Designing a minibinder against a replication terminator protein

The target is a replication terminator protein from Eubacterium, or possibly one domain of it. The site of interest combines beta strands with neighboring helices and loops.

Target sequence: MKLNEIGNGGLQEVYDLAEKKIIENAKDPNTEYKANRKITVELKFKMDENREVINLEYSVKPTLAPVKSNSTNLHLYKDTEGEYNMKEIGNHIPGQEKMKIDNVVSMEREAK

Starting binder, 63 residues: SIDIELKPDPEKGEVTARLTATVEDDLRRFAELLNAALDAVDEAGPESAFEAVEEAFRRASRS

In silico complex, binder last:
């Protein structure tokens, strides 16, 4: 039997999808170019008691490179109530403080 | 290179093979090795399935 025949071509299809994801990840400039990208194929052969039928379970998993880290600079300041707050340096566009708000909300949910 | 991990379980009548290739390896060669191992299992037939699976993937790991 051939790789492309298993599962009526199902194994080949999931292999090709995993390979495509790896290629797209490797081409993405936002990911590390020198990273351990992997493709893992798992085959499980199960035989019946009469040794007449083999069931084959299969799966394919890609392991991708992470997105490169980025940085920004934050200004730590003390408000009029004496509590510390943070603001991005050089960001002066009205309504563009969403990053601070989103992070605070997320942290409060985990702390609770 | 290609990493091959075999886990036979005769009590369950199972053999699991996990094959992992790093992208820096030749992915075409990886697919060819998988096909060669599957052909060896198929040629052995169901009477020798466990031994054939173990030998086929063990042989692939030596190359």

All structures here are computed, and every effect on binding is inferred from those models rather than measured. Each step mutates the current lead, the best design so far. The first lead is the starting binder, which has no reliably modelled position on the target.

1. Once threonine goes in place of Leu38 and valine in place of Asp39, the binder is predicted to grip about as tightly as the current lead. Both positions lie in its first helix. Neither version docks convincingly, so there are no contacts to compare, and the pair is dropped.

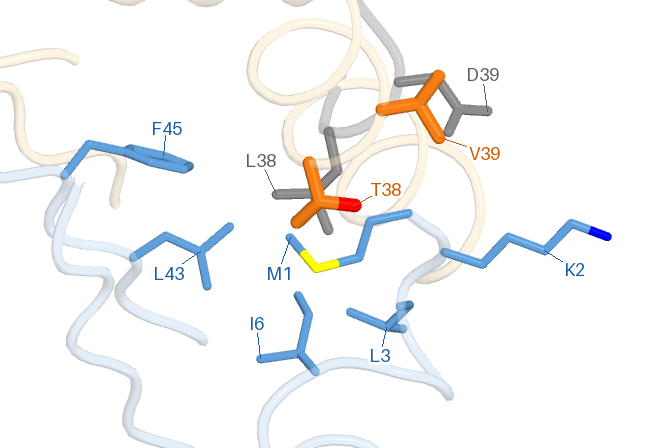
Threonine in place of Leu38 and valine in place of Asp39 near target Met1, Leu3 and Phe45, with old side chains gray, new ones orange and target residues blue. Here and below, any dashes link polar atoms that lie close in one sampled model; a bond that most other predictions lack is treated as absent in the text.

2. Lysine in place of Arg18, with leucine in place of Phe57, is classed as neutral for predicted affinity. The first keeps a positive charge on the binder's second strand, and the second trims a hydrophobic side chain in its second helix. The docking remains uncertain, and the lead stays.

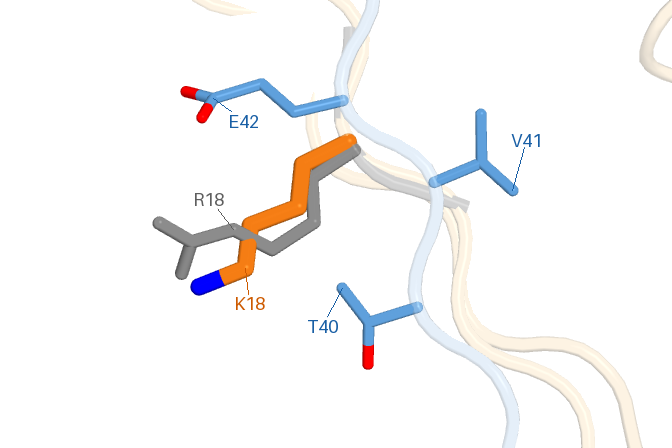
Lysine in place of Arg18, with target Thr40, Val41 and Glu42.

3. Here we examine methionine in place of Val23, and predicted binding is enhanced. A credible complex appears for the first time. From a binder loop, Met23 lies against target Ile22, Ala26 and Arg37, and forms a backbone hydrogen bond with that arginine. The longer, flexible side chain probably reaches a nonpolar patch that valine cannot. This becomes the current lead.

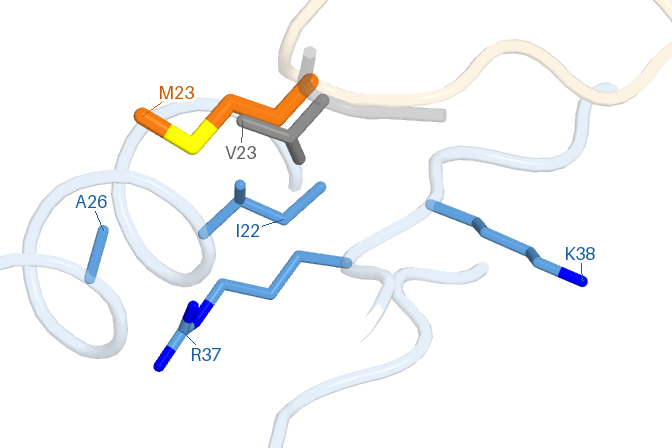
Methionine in place of Val23, with target Ile22, Ala26 and Arg37.

4. Methionine in place of Val15 is neutral for modelled binding. Either residue, on the binder's second strand, pairs with target Phe45 through the backbone, a bond that needs no particular side chain. Binder Phe50 also gains contact with that target ring, to no clear benefit, so valine stays.

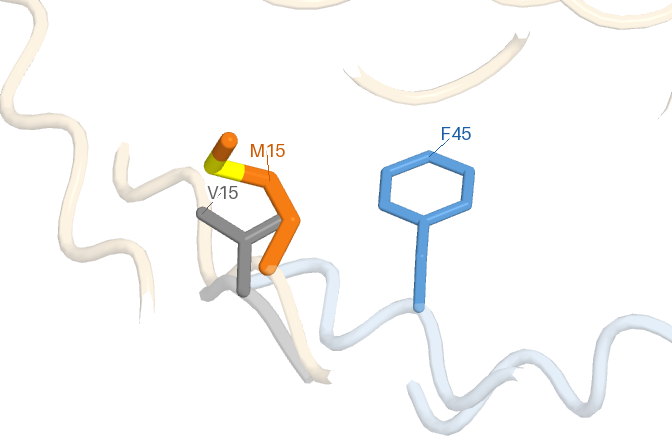
Methionine in place of Val15, beside target Phe45.

5. With glutamine in place of Leu38 and methionine in place of Asp39, the binder is predicted to hold far less firmly. In the lead, Leu38 nestles against target Met1, Ile6 and Phe45, while Asp39 only grazes target Met1. The mutant has no dependable placement and is discarded. A polar amide among greasy side chains is the likelier culprit, though neither change is tested alone.

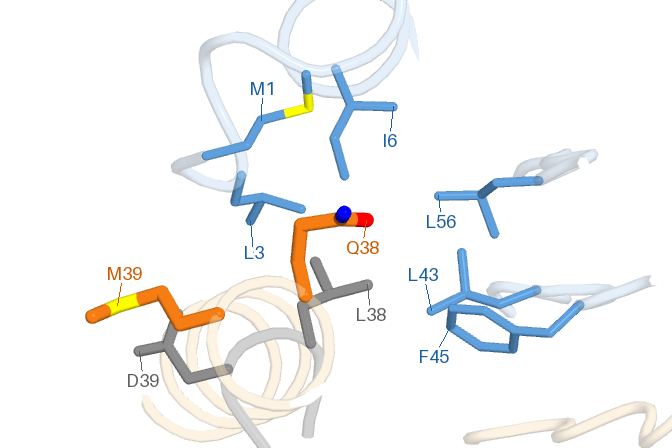
Glutamine in place of Leu38 and methionine in place of Asp39, with target Met1, Ile6 and Phe45.

6. Put aspartate in place of Val15, tyrosine in place of Thr16, threonine in place of Arg18 and methionine in place of Leu34, and the predicted grip is far looser. In the lead, the three strand residues meet target Phe45, Glu42 and Thr40, with Arg18 forming a salt bridge to Glu42. Binder Leu34 rests on target Leu3 and Val41. Convincing docking disappears, and the set is dropped. Aspartate is a poor strand former, but any of the four could contribute.

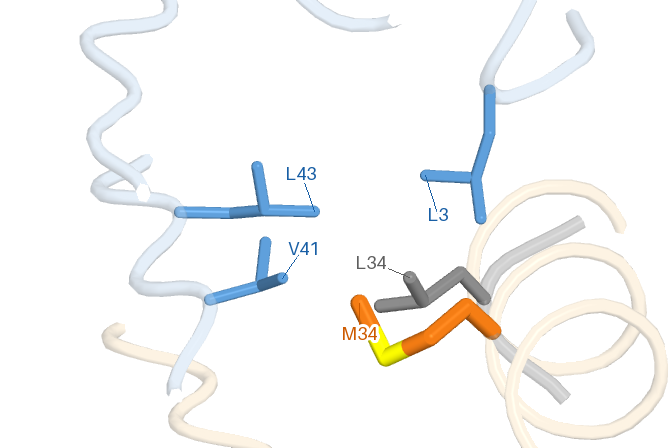
Methionine in place of Leu34, with target Leu3, Val41 and Leu43.

7. Arginine in place of Lys12, together with glycine in place of Val41, counts as affinity-reducing in the prediction. Binder Lys12 sits in a loop without a steady partner, whereas binder Val41, in the first helix, leans on target Phe45. Glycine removes that side chain, but the mutant cannot be placed reliably enough to show which change hurts. The lead stays.

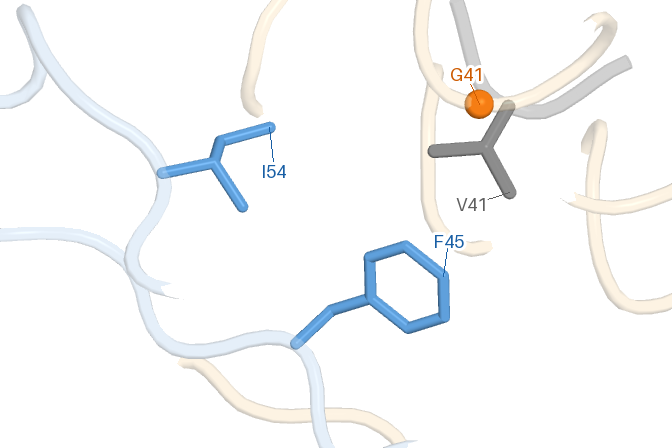
Glycine in place of Val41, with target Phe45 and Ile54.

8. Next come lysine in place of Leu27 and glycine in place of Val41, and predicted binding improves. In the binder's first helix, Leu27 touches target Ile39 and hydrogen-bonds through its backbone to target Tyr15. Lys27 trades these for a salt bridge with target Glu19. Binder Gly41 only brushes target Phe45 and Ile54, while binder Leu38 gains contact with target Leu3. The charge pair is a plausible source of the gain, and glycine is evidently tolerated in this company. Both are kept.

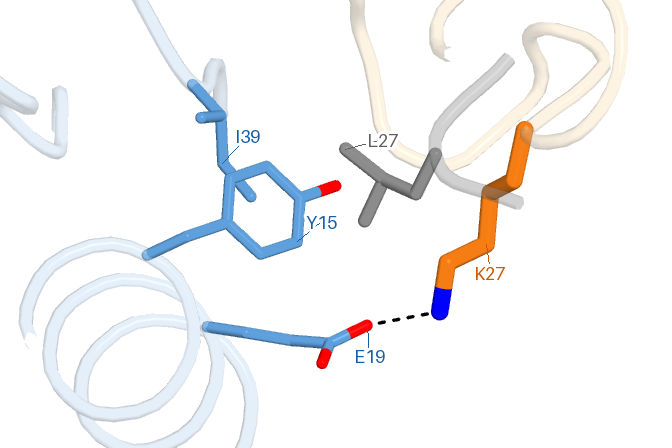
Lysine in place of Leu27, with target Tyr15, Glu19 and Ile39.

9. Lysine in place of Glu47 plus tyrosine in place of Ala49 is a large loss for predicted binding. These residues of the binder's second helix lightly touch target Arg51 and Ile54, respectively, in the lead. The mutant no longer docks credibly and is set aside. Lysine may repel the arginine, or the tyrosine ring may not fit.

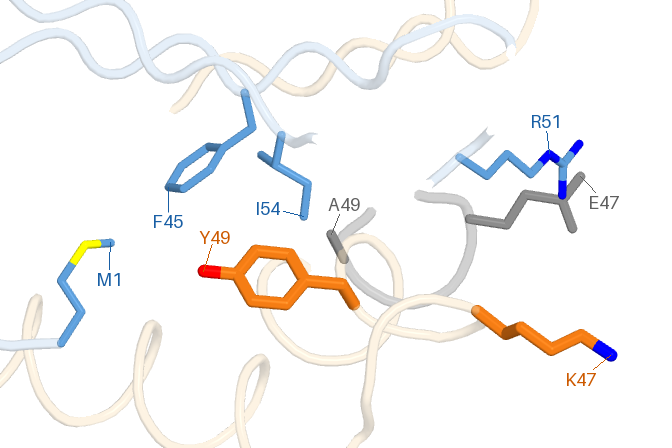
Tyrosine in place of Ala49 and lysine in place of Glu47, with target Phe45, Arg51 and Ile54.

10. With leucine in place of Gly45, the modelled hold is far weaker. The glycine lies in the loop between the binder's helices and just skims target Ile54. With leucine, no trustworthy complex emerges. So slight a contact does not explain the drop, though leucine may be too bulky for this turn. Glycine stays.

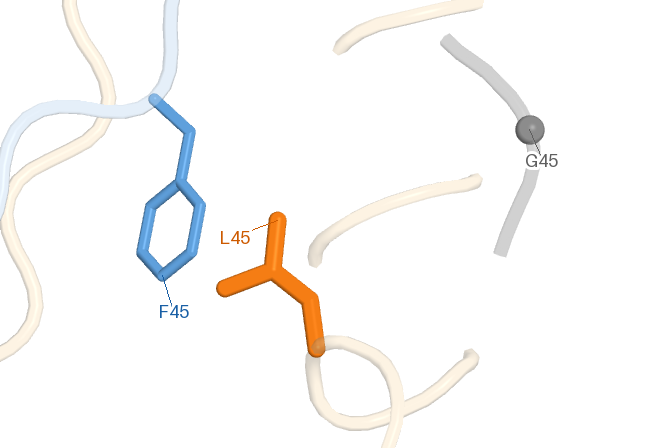
Leucine in place of Gly45, laid onto the earlier design's pose, near target Phe45.

11. Once isoleucine stands in place of Leu34 and leucine in place of Ser61, the binder is expected to grip more tightly. Binder Leu34 contacts target Val41, and Ile34 reaches target Leu3 as well. Binder Asn35 picks up target Lys2, while binder Leu38 lets go of target Leu3. Position 61, in the second helix, has no steady target contact either way. A better hydrophobic fit at 34 is plausible but not isolated. Both carry forward.

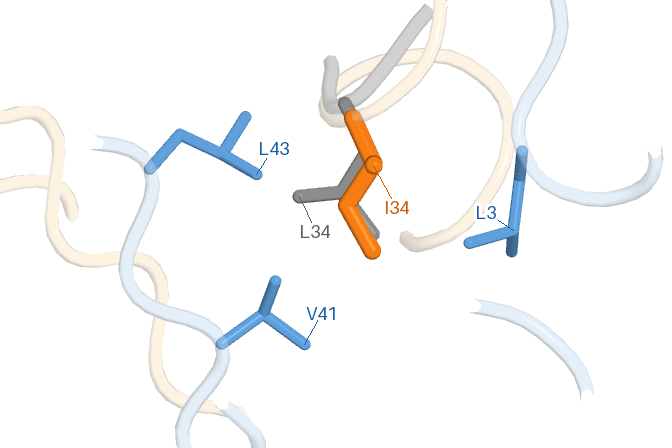
Isoleucine in place of Leu34, with target Leu3, Val41 and Leu43.

12. Aspartate in place of Asn35, with leucine in place of Pro46, rates as strongly affinity-reducing in the model. Binder Asn35 rests on target Lys2 and hydrogen-bonds to the backbone of target Leu3. Binder Pro46, in the second helix, sits against target Met47 and Arg51. The mutant has no reliable docking and is dropped. Aspartate lacks asparagine's hydrogen-bond donor and leucine lacks proline's rigidity, and either could matter.

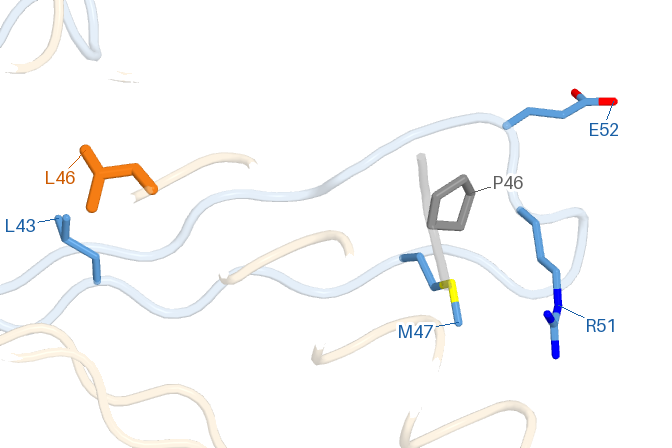
Leucine in place of Pro46, laid onto the earlier design's pose, with target Met47, Arg51 and Glu52.

13. Now take isoleucine in place of Leu19, methionine in place of Phe30, isoleucine in place of Pro46 and aspartate in place of Glu47: predicted binding is diminished. Binder Ile19 keeps the backbone bond to target Val41, but Met30 only grazes target Tyr15, Ile39 and Val41, where Phe30 fits snugly. Binder Ile46 keeps target Arg51 and exchanges Met47 for Glu52, while the shorter Asp47 loses the salt bridge to that arginine. Binder Met23 also slips off target Ile22 and Ala26, and binder Leu38 off target Leu43. The cost may be spread over several losses, and nothing is kept.

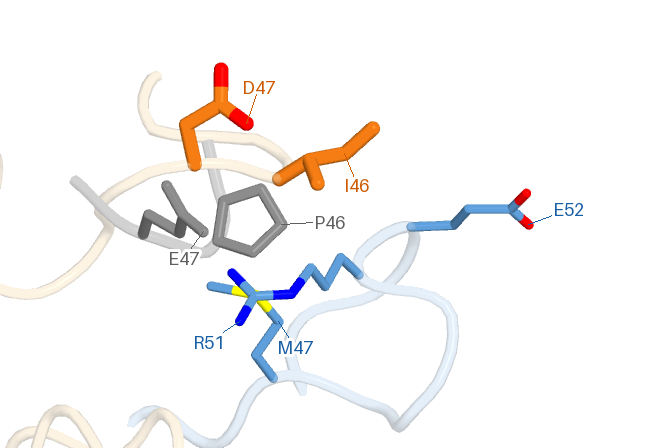
Isoleucine in place of Pro46 and aspartate in place of Glu47, with target Met47, Arg51 and Glu52.

14. Glutamine in place of Ala49 is a gain for predicted binding. Alanine has no steady contact in the current lead, while glutamine just reaches target Phe45 and Ile54. Elsewhere, binder Glu14 gains a salt bridge to target Lys46, and binder Val15 stops packing against target Phe45. The direct contacts are too faint to explain much, so the benefit may be indirect. Glutamine is adopted.

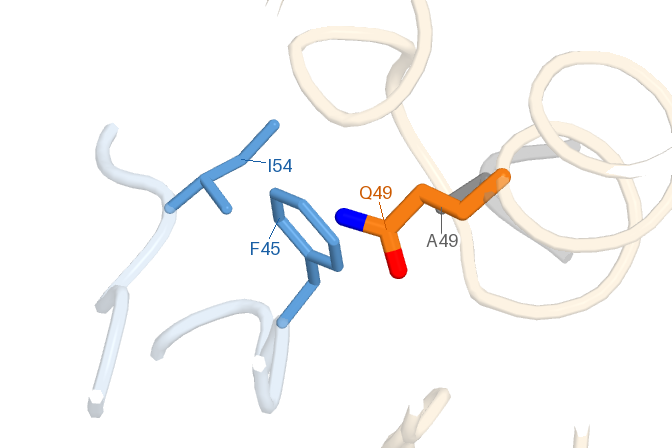
Glutamine in place of Ala49, with target Phe45 and Ile54.

15. With threonine in place of Gly45, the binder is predicted to hold about as firmly. Glycine lightly touches target Met47, and threonine adds a faint contact with target Arg51, while binder Asp42 loses target Met1. The loop can apparently accept a side chain smaller than leucine, but the lead is unchanged.

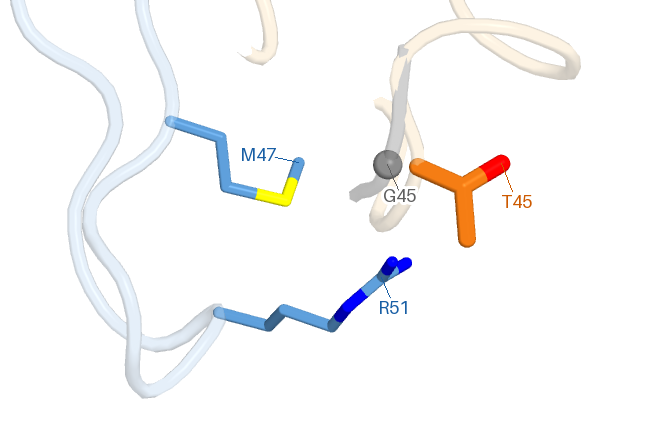
Threonine in place of Gly45, with target Met47 and Arg51.

16. Combine alanine in place of Asp42, proline in place of Ala44, threonine in place of Gly45 and methionine in place of Val53, and the predicted grip tightens. In the binder's loop, Ala42 gives up target Met1, position 44 shifts its light touch from target Met47 and Ile54 to Met47 and Arg51, and Thr45 settles against that arginine. In the second helix, Met53 reaches target Phe45, where valine has no steady contact. Binder Leu38 gains target Lys2, and binder Glu14 loses its salt bridge. Threonine alone is neutral, so the gain seems to need its companions, perhaps through methionine's reach or a stiffer loop. All four are kept.

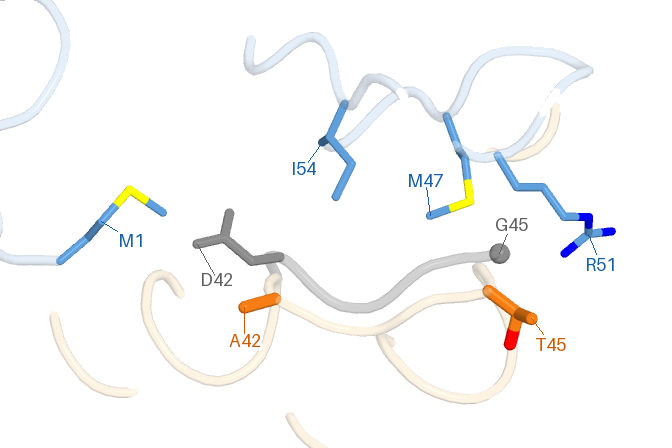
Threonine in place of Gly45 and alanine in place of Asp42, with target Met1, Met47 and Arg51.

17. Here the mutation is valine in place of Arg18, and computed binding is essentially unaffected. Arginine lies across target Thr40 and forms a salt bridge with target Glu42, whereas valine simply rests against Glu42. Binder Met23 also loses its backbone bond to target Arg37. The salt bridge looks dispensable, or valine's liking for strands may compensate. Arginine stays.

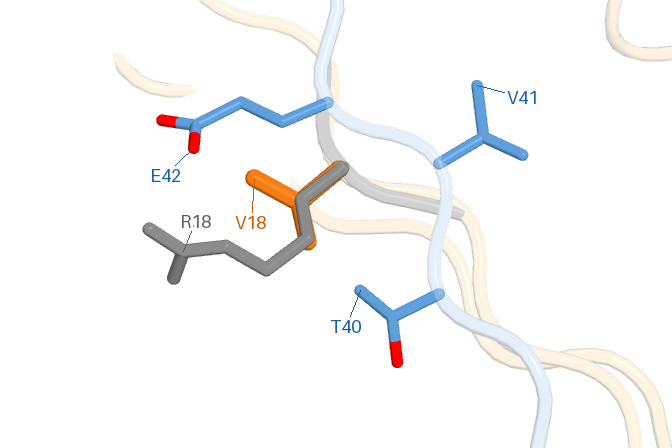
Valine in place of Arg18, with target Thr40, Val41 and Glu42.

18. Glycine in place of Thr22, glutamate in place of Met23, leucine in place of Lys27 and tyrosine in place of Phe57 add up to a large predicted loss. Binder Glu23 keeps its hold on target Arg37 and adds a salt bridge, but abandons target Ile22 and Ala26. Binder Leu27 cannot pair with target Glu19, and only brushes it and Tyr15. Binder position 22 stays marginal and 57 stays without steady contact. Binder Pro44 gains a backbone hydrogen bond to target Arg51, while binder Leu38 loses target Lys2. The new polar bonds seem not to repay the losses at 23 and 27, and the set is dropped.

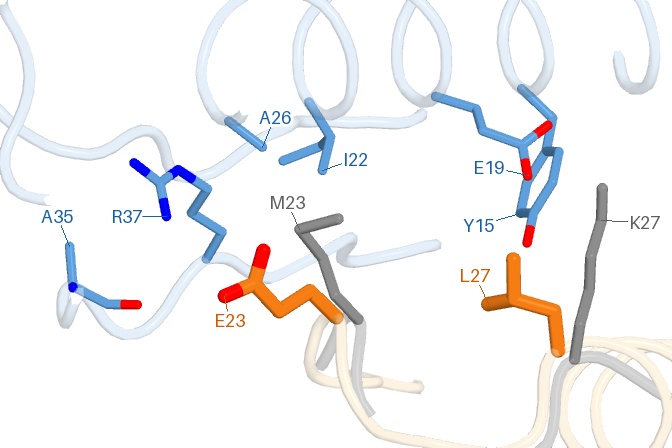
Glutamate in place of Met23 and leucine in place of Lys27, with target Glu19, Ile22, Ala26 and Arg37.

19. With isoleucine in place of Leu19, glutamate in place of Ala21, tyrosine in place of Phe30 and threonine in place of Asp39, the predicted hold is far weaker. In the lead, binder Leu19 and Ala21 pair through the backbone with target Val41 and Ile39. Binder Phe30 sits among those two and target Tyr15, and binder Asp39 hydrogen-bonds to the backbone of target Met1. The mutant cannot be placed with confidence and is discarded. Burying a charge or a hydroxyl may be costly, but no single cause is isolated.

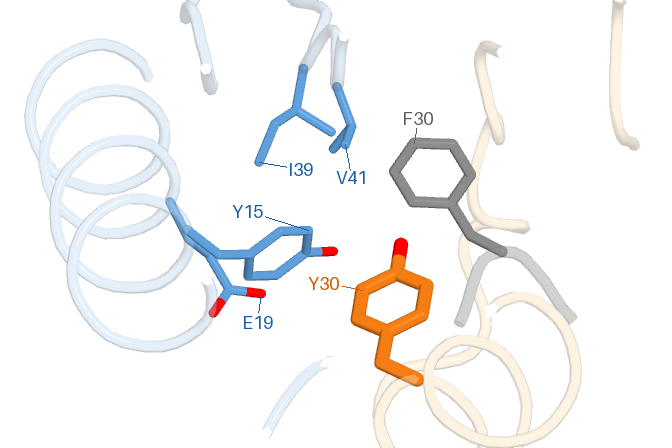
Tyrosine in place of Phe30, laid onto the earlier design's pose, with target Tyr15, Ile39 and Val41.

The best design overall comes from step 16 and carries the mutations of steps 3, 8, 11, 14 and 16. It is predicted to bind far better than the start, with a confidently modelled interface.

Final binder: SIDIELKPDPEKGEVTARLTATMEDDKRRFAELINAALDAGAEPTPESQFEAMEEAFRRALRS

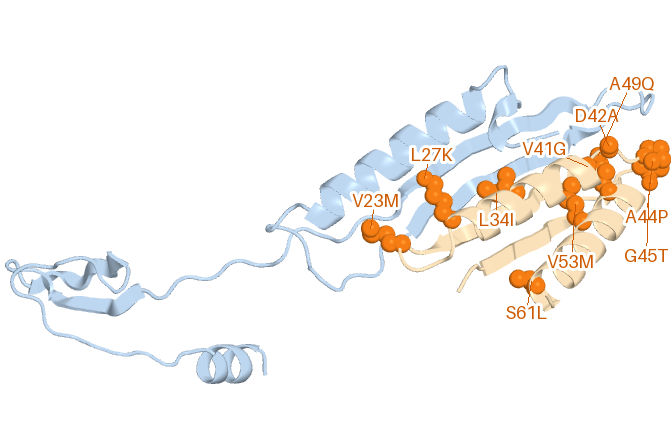
The final complex, with the target pale blue, the binder pale orange and side chains that differ from the start as orange spheres.

So what does this target want? The predictions favor a binder that extends its beta sheet: binder Gly13, Val15, Ala17, Leu19 and Ala21 pair through the backbone with target Met47, Phe45, Leu43, Val41 and Ile39, respectively. Side chains on that strand have some freedom, since methionine at 15 and valine at 18 are each tolerated.

Around the strand, the models favor hydrophobic cover. The best-supported choice is a long nonpolar residue at binder position 23, against target Ile22 and Ala26. With less direct evidence, they favor phenylalanine at 30 for target Tyr15, Ile39 and Val41, branched aliphatic residues at 34 and 38 for target Leu3 and Ile6, and methionine at 53 for target Phe45. At the rim, they favor lysine at 27 opposite target Glu19, asparagine at 35 and aspartate at 39 bonding to the target's N-terminal backbone, and glutamine at 49. Binder Thr45 and Pro46 cover target Arg51 and Met47.

The predictions argue against leucine at binder position 45. More tentatively, because these changes come in groups, they disfavor polar residues at 23 or 38, replacing Phe30, Asn35 or Pro46, and shortening Glu47 or reversing its charge.